Antibody Fv variants against a head decoration protein

The binder covered a loop-rich surface of the head decoration protein from Pseudomonadota, where exposed aspartates, a lysine and an arginine lay among prolines and aromatic rings. Every statement about binding here rests on calculation: both structures and outcomes were computed, and none was measured.

Target sequence: MIVKEQTHAGEFMVSEANGSRSREQITIAYSKDLPPGTVLGKVNETGKYRQLDPAATDGSETPGGVLYDWSDASAGDRKAVAIVRDAEVVRASLAFADGMSQDDKNAALDALAERGVVSR

Starting antibody Fv: VH: QVQLVQSGAEVKKPGSSVKVSCKASGGSINNWYISWVRQAPGQGLEYLGYIIVAWGAARYNQKFKGRVTITADKSTSTAYMELSSLRSEDTAVYYCARILSGPGDKNDKSYWGQGTMVTVSS VL: DVVMTQSPLSLPVTLGQPASISCRSSQSLLDSGGYTYLYWFQQRPGQSPRRLIYKASNRDSGVPDRFSGSGSGTDFTLKISRVEAEDVGVYYCMQDVKFPFTFGQGTKLEIK

A model of the two together, with the target as the first chain:
Amino acid sequence: MIVKEQTHAGEFMVSEANGSRSREQITIAYSKDLPPGTVLGKVNETGKYRQLDPAATDGSETPGGVLYDWSDASAGDRKAVAIVRDAEVVRASLAFADGMSQDDKNAALDALAERGVVSR
Amino acid sequence: QVQLVQSGAEVKKPGSSVKVSCKASGGSINNWYISWVRQAPGQGLEYLGYIIVAWGAARYNQKFKGRVTITADKSTSTAYMELSSLRSEDTAVYYCARILSGPGDKNDKSYWGQGTMVTVSS
Amino acid sequence: DVVMTQSPLSLPVTLGQPASISCRSSQSLLDSGGYTYLYWFQQRPGQSPRRLIYKASNRDSGVPDRFSGSGSGTDFTLKISRVEAEDVGVYYCMQDVKFPFTFGQGTKLEIK
């Protein structure tokens, strides 16, 4: 019957190449709590990641990966794991900022696909 | 016009469980984060947890560890909160809400359910 | 947990006069992207809460412009430029930077 077969970490993934190829350790910049499946953008100047912000101008407006597990960087920068290449993800399971437009979501999905993170 | 409509008031005995529903009328919760918040009589607001409805991931305030379960059914556009092992201090009005805002989010609309009174007494 | 402290807890105001409610957080609510995750809610007697302000200073749709939010870091203020009878109720600040998300104790606004 139904059901959901989600896992705590990586529940958004359909498949990935070898995990060491598709995953990287990243730094999440000082930010609010983020769930697995969060689409992330990379801040160009610092190389740190934050939740994708289509209104940003610092590089984080463009997707750079997908957060693997819960991250709590509310007291400072936090090391985390992101899926940054060579993976398939469930589109409906990705987390975008609540209230983000469908056009912006679609653009983010296209940008992720250019990095080899393909949604279906 | 979107509304969050909650199930009716409940009277429960200590040690039992309650499951409160929260259904969107005039729209869908499937792309929303749904928060659960309670208010004991004459008291302030207390955050229980939330669910990311699109993928069923929920997070729980550790104060309620093991007693709160938050779920959603996308086909009916309904969220649920279940509180188990009820105690008299769990007597409160329980609300579902869409109130959170992320980076760059310009959504200026928020929603609260009408509240569900849960009374725990022997 | 992040502690949210409101002042005053009781606020009697004359109709037509301004009102100001303070909220202080035990840690910064400002993220590296410059967003401040502070909310204000109003709860009129007998009603569900209502979001007034999100991200410290943005009014929700339908909230009168006599309500304004300000502040940064750890110190925040909700102002009502001219209090009306319908403004009676309890006002709460909230943060969603660090889980569990937490509310202030509430400020009860009354007409004197």

Residues are numbered sequentially along each chain. Each design was made from, and compared with, the best one so far, called the reference. The starting Fv was the first reference.

1. Heavy-chain P103H and G104N changed neighbours in CDR-H3. Pro103 had packed against target Gln51 and Asp53, while Gly104 grazed Asp53. Predicted affinity was much lower, and no reliable bound arrangement emerged. The loop may have needed the rigidity of proline, the compactness of glycine or both, but the paired changes could not separate these effects.

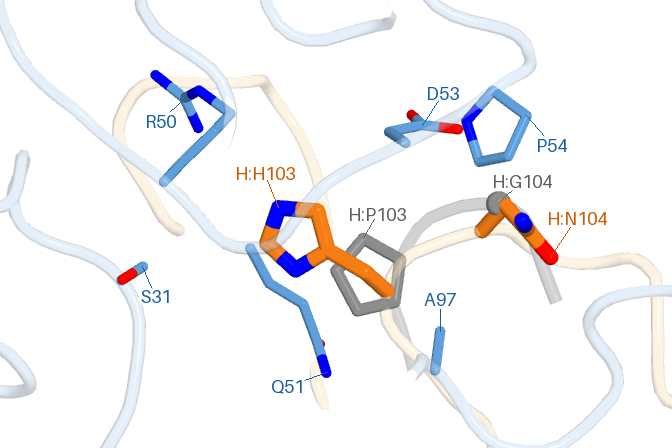
Heavy-chain P103H and G104N near target Gln51, Asp53 and Pro54, with old side chains in gray, new ones in orange and target residues in blue. Throughout, dashed lines are the polar contacts of just the one model drawn; the text goes by what most predictions agree on, which may be fewer bonds.

2. Light-chain V97L lengthened a CDR-L3 residue that touched target Ser74 and shared a backbone hydrogen bond with target Asp33. Predicted affinity was essentially unchanged, so the reference stayed. Leucine lay against target Tyr30, Ser31 and Lys32 instead. Losses that included valine's contacts and the salt bridge from light-chain Asp31 to target Arg50 may have offset the new packing.

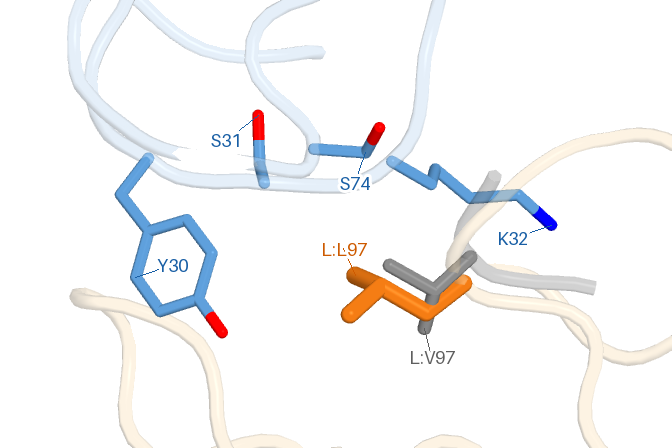
Light-chain V97L beside target Tyr30, Ser31, Lys32 and Ser74.

3. Light-chain D31Y replaced the CDR-L1 aspartate that rested on target Ser31 and paired with target Arg50. The change was predicted to destabilize the complex, and the binder could not be placed with confidence. Design 2 had lost the same salt bridge without a net penalty, so the bulk of tyrosine may have mattered more than the missing charge.

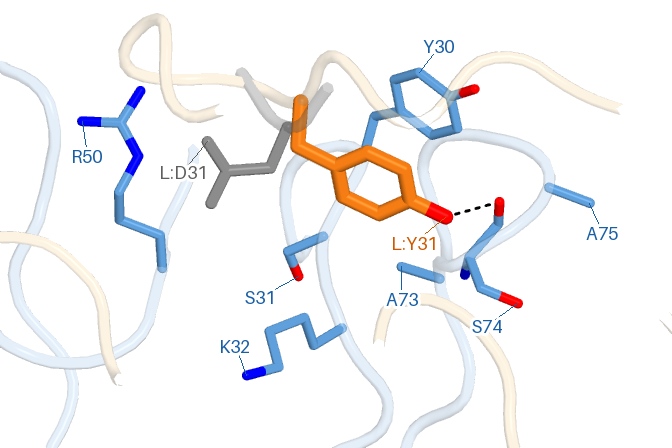
Light-chain D31Y near target Tyr30, Ser31, Lys32 and Arg50.

4. Heavy-chain Y33L exchanged a CDR-H1 tyrosine that packed against target Asp98. Predicted affinity came out far lower, with no dependable model of the complex. Leucine has neither a flat ring nor a hydroxyl, and probably could not reproduce the fit against this polar loop.

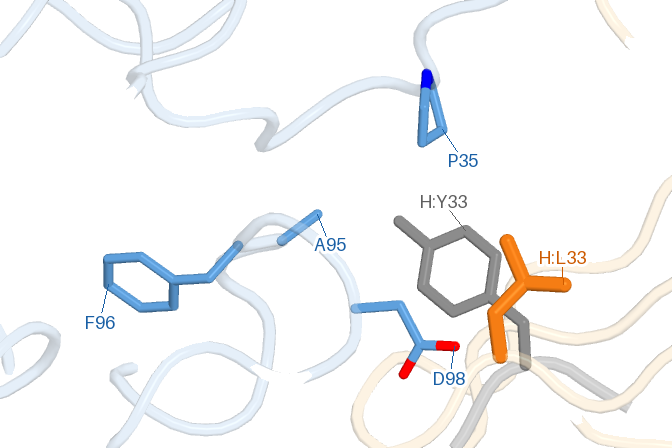
Heavy-chain Y33L among target Pro35, Ala95, Phe96 and Asp98.

5. Light-chain G33Y put a ring on a CDR-L1 glycine that only brushed target Arg50. This was predicted to destabilize the complex greatly, and the new contacts could not be established. There may have been no room for tyrosine, or the loop may have required a backbone turn that glycine adopts easily.

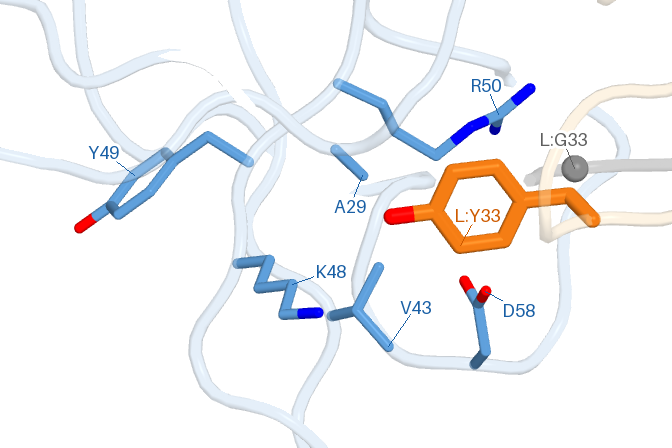
Light-chain G33Y near target Ala29, Lys48, Tyr49 and Arg50.

6. Heavy-chain R98K altered the residue at the base of CDR-H3 that formed a salt bridge with target Asp98. Predicted affinity was lower, and the binding geometry was uncertain. Lysine kept the positive charge, which suggested that arginine's reach and forked hydrogen-bonding group also mattered.

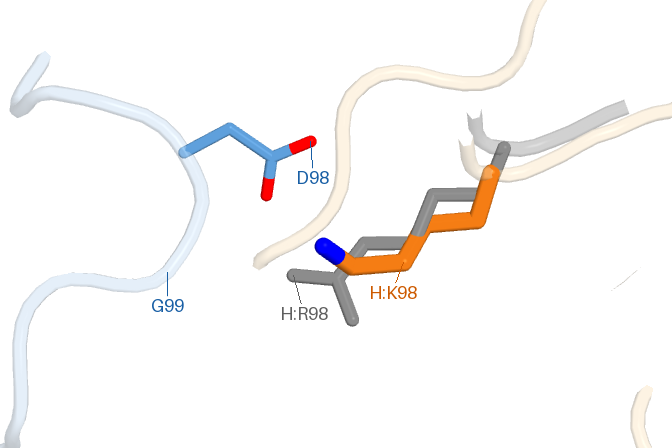
Heavy-chain R98K beside target Asp98 and Gly99.

7. Heavy-chain D105V in CDR-H3 was combined with light-chain Y37W in CDR-L1. The aspartate had made glancing contact with target Asp98 and Gly99, and the tyrosine had lain against target Lys32. Predicted affinity was much higher, and this design became the reference. Valine packed against target Gly99 and Met100, while tryptophan kept the Lys32 contact. CDR-H2 gained backbone hydrogen bonds to target Ala92 and Thr7, although light-chain Asp31 lost its salt bridge. Removing a negative charge near target Asp98 may have helped, as may a broader ring against the lysine, but neither change was tested alone.

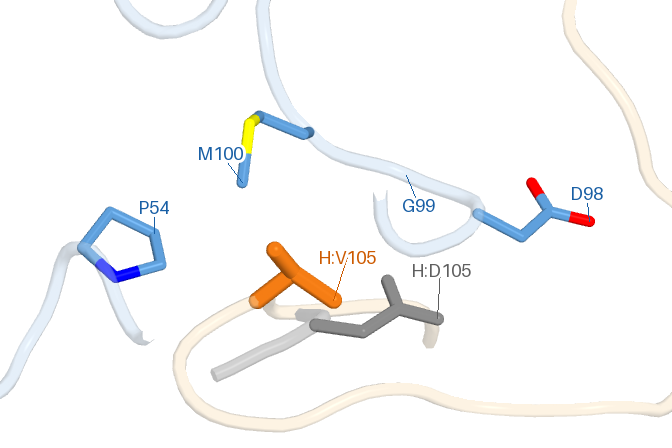
Heavy-chain D105V among target Pro54, Asp98, Gly99 and Met100.

8. Light-chain V97L was made in this new background, where valine touched target Lys32 and hydrogen-bonded to the backbone of target Asp33. The change was predicted to stabilize the complex and was carried forward. Leucine retained that bond while reaching target Tyr30, Ser31, Lys32 and Ser74, and light-chain Ser32 gained a hydrogen bond to target Arg50. Unlike in design 2, the added packing cost none of valine's contacts, which may explain the different result.

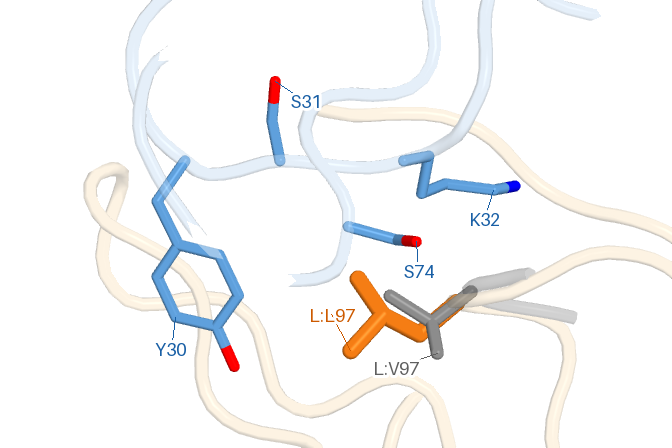
Light-chain V97L with target Tyr30, Ser31, Lys32 and Ser74.

9. Heavy-chain G104N, on its own, replaced the CDR-H3 glycine whose backbone now hydrogen-bonded to target Asp53. Much lower predicted affinity followed. Asparagine lost that bond and merely skimmed target Asp53, Pro54 and Met100, while heavy-chain Val105 came away from target Ala97. A side chain here probably disturbed the loop's close approach, which could also have contributed to the outcome of design 1.

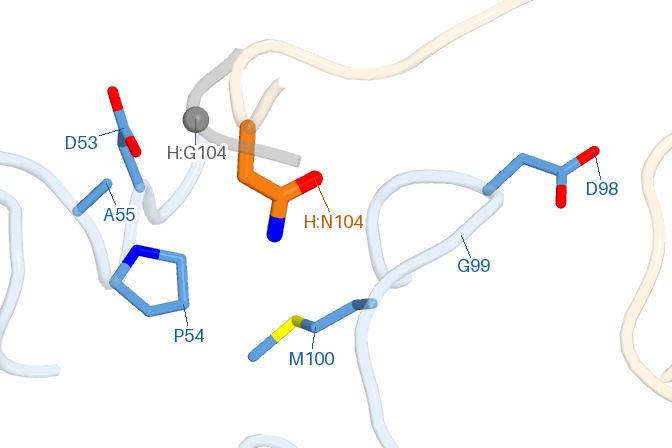
Heavy-chain G104N near target Asp53, Pro54 and Met100.

10. Heavy-chain G104I was paired with light-chain S28I in CDR-L1. The old residues had made backbone hydrogen bonds to target Asp53 and Tyr30, respectively. Together the changes were predicted to destabilize the complex severely, leaving no trustworthy structure to inspect. Loss of the glycine was a plausible cause, given design 9, but the light-chain contribution remained unknown.

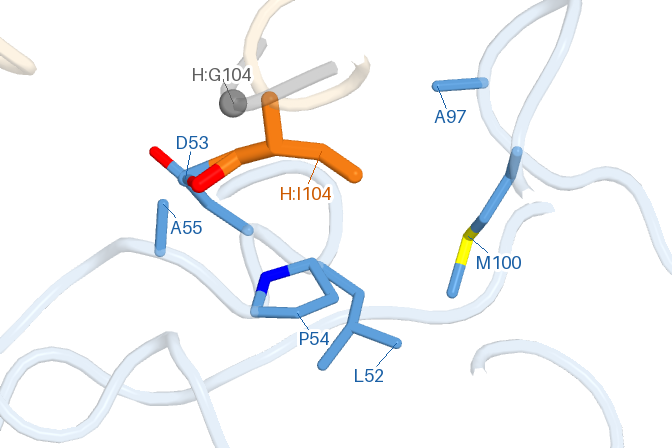
Heavy-chain G104I near target Leu52, Asp53, Pro54 and Met100.

11. Heavy-chain W55N shrank a CDR-H2 residue that covered target Thr7, Glu11, Pro36, Ala92, Ser93 and Leu94 and hydrogen-bonded to Ser93. Predicted affinity was higher, making this the reference. Asparagine still touched target Ser93 and hydrogen-bonded to the backbones of Pro36 and Ser93, although light-chain Lys98 lost its salt bridge to target Asp72. A small amide apparently suited these exposed backbone groups better than a broad ring did.

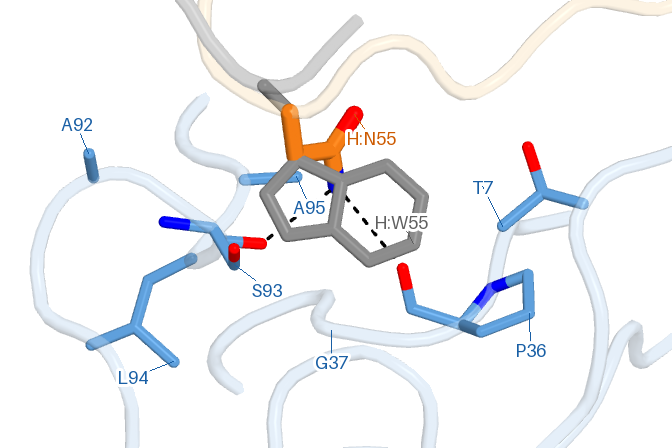
Heavy-chain W55N among target Thr7, Pro36, Ala92 and Ser93.

12. Heavy-chain N107Y in CDR-H3 accompanied light-chain D96W in CDR-L3. The asparagine had scarcely reached target Asp98 and Gly99, whereas the aspartate formed a salt bridge with target Lys32. The pair gave lower predicted affinity and was not kept. Tyrosine found no consistent contact, tryptophan lay against Lys32 without pairing its charge, and heavy-chain Ser101 lost its hydrogen bond to that lysine. Depriving the lysine of polar partners was a likely cost, though neither change was isolated.

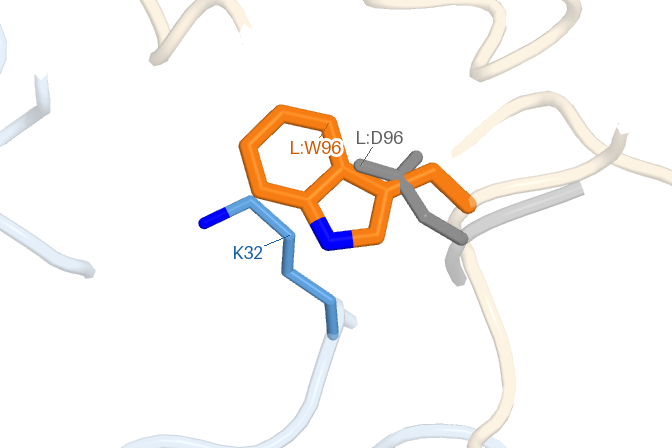
Light-chain D96W beside target Lys32.

13. Heavy-chain I52V trimmed one carbon from a CDR-H2 side chain resting on target Pro35 and Ala95. This was predicted to stabilize the complex, and the design became the reference. Valine kept both contacts. Nearby, heavy-chain Tyr50 met target Trp70, and heavy-chain Ala57 traded a hydrogen bond to target Thr7 for packing on target Pro36. Valine's own contacts did not explain the gain, but its smaller size may have let its neighbours settle closer.

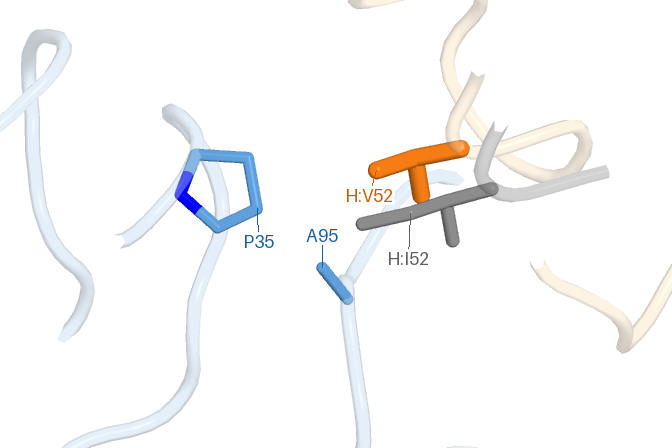
Heavy-chain I52V beside target Pro35 and Ala95.

14. Heavy-chain S101G removed the side chain of a CDR-H3 residue whose backbone hydrogen-bonded to target Lys32. Predicted affinity stayed about the same, and the reference was retained. Glycine made the same bond, suggesting that the serine hydroxyl contributed little.

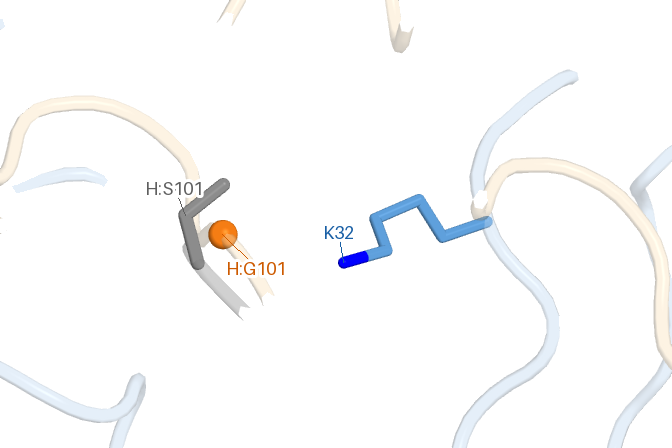
Heavy-chain S101G beside target Lys32.

Design 13 ranked best overall, with much higher predicted affinity than the start and a confidently modelled interface. It carried heavy-chain I52V, W55N and D105V, together with light-chain Y37W and V97L.

Final sequence: VH: QVQLVQSGAEVKKPGSSVKVSCKASGGSINNWYISWVRQAPGQGLEYLGYIVVANGAARYNQKFKGRVTITADKSTSTAYMELSSLRSEDTAVYYCARILSGPGVKNDKSYWGQGTMVTVSS VL: DVVMTQSPLSLPVTLGQPASISCRSSQSLLDSGGYTWLYWFQQRPGQSPRRLIYKASNRDSGVPDRFSGSGSGTDFTLKISRVEAEDVGVYYCMQDLKFPFTFGQGTKLEIK

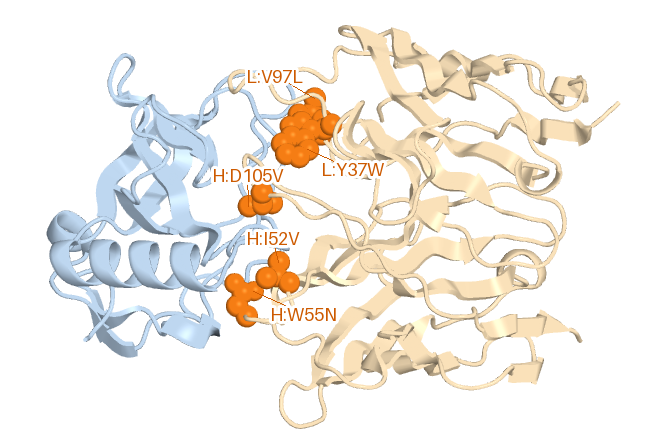
The whole final complex, with the target in pale blue, the binder in pale orange and side chains that differ from the start as orange spheres.

For this target, the predictions favored specific partners for its charged loop residues. Target Asp98 was held by the ring of heavy-chain Tyr33 and the charge of heavy-chain Arg98. Target Lys32 met acidic light-chain Asp96 and aromatic light-chain Trp37, while target Asp33 paired with heavy-chain Arg59. Target Asp53 lay against light-chain Tyr35 and heavy-chain Pro103.

Around these sites, the predictions favored a compact hydrophobic side chain at heavy-chain 52 and a small hydrogen-bonding amide at heavy-chain 55. Valine at heavy-chain 105 was favored together with light-chain Trp37, and leucine at light-chain 97 once that pair was present. The predictions argued against larger residues in place of heavy-chain Gly104 or light-chain Gly33, against leucine at heavy-chain 33 or lysine at heavy-chain 98, and against a bulky ring in place of light-chain Asp31 or, less certainly, light-chain Asp96.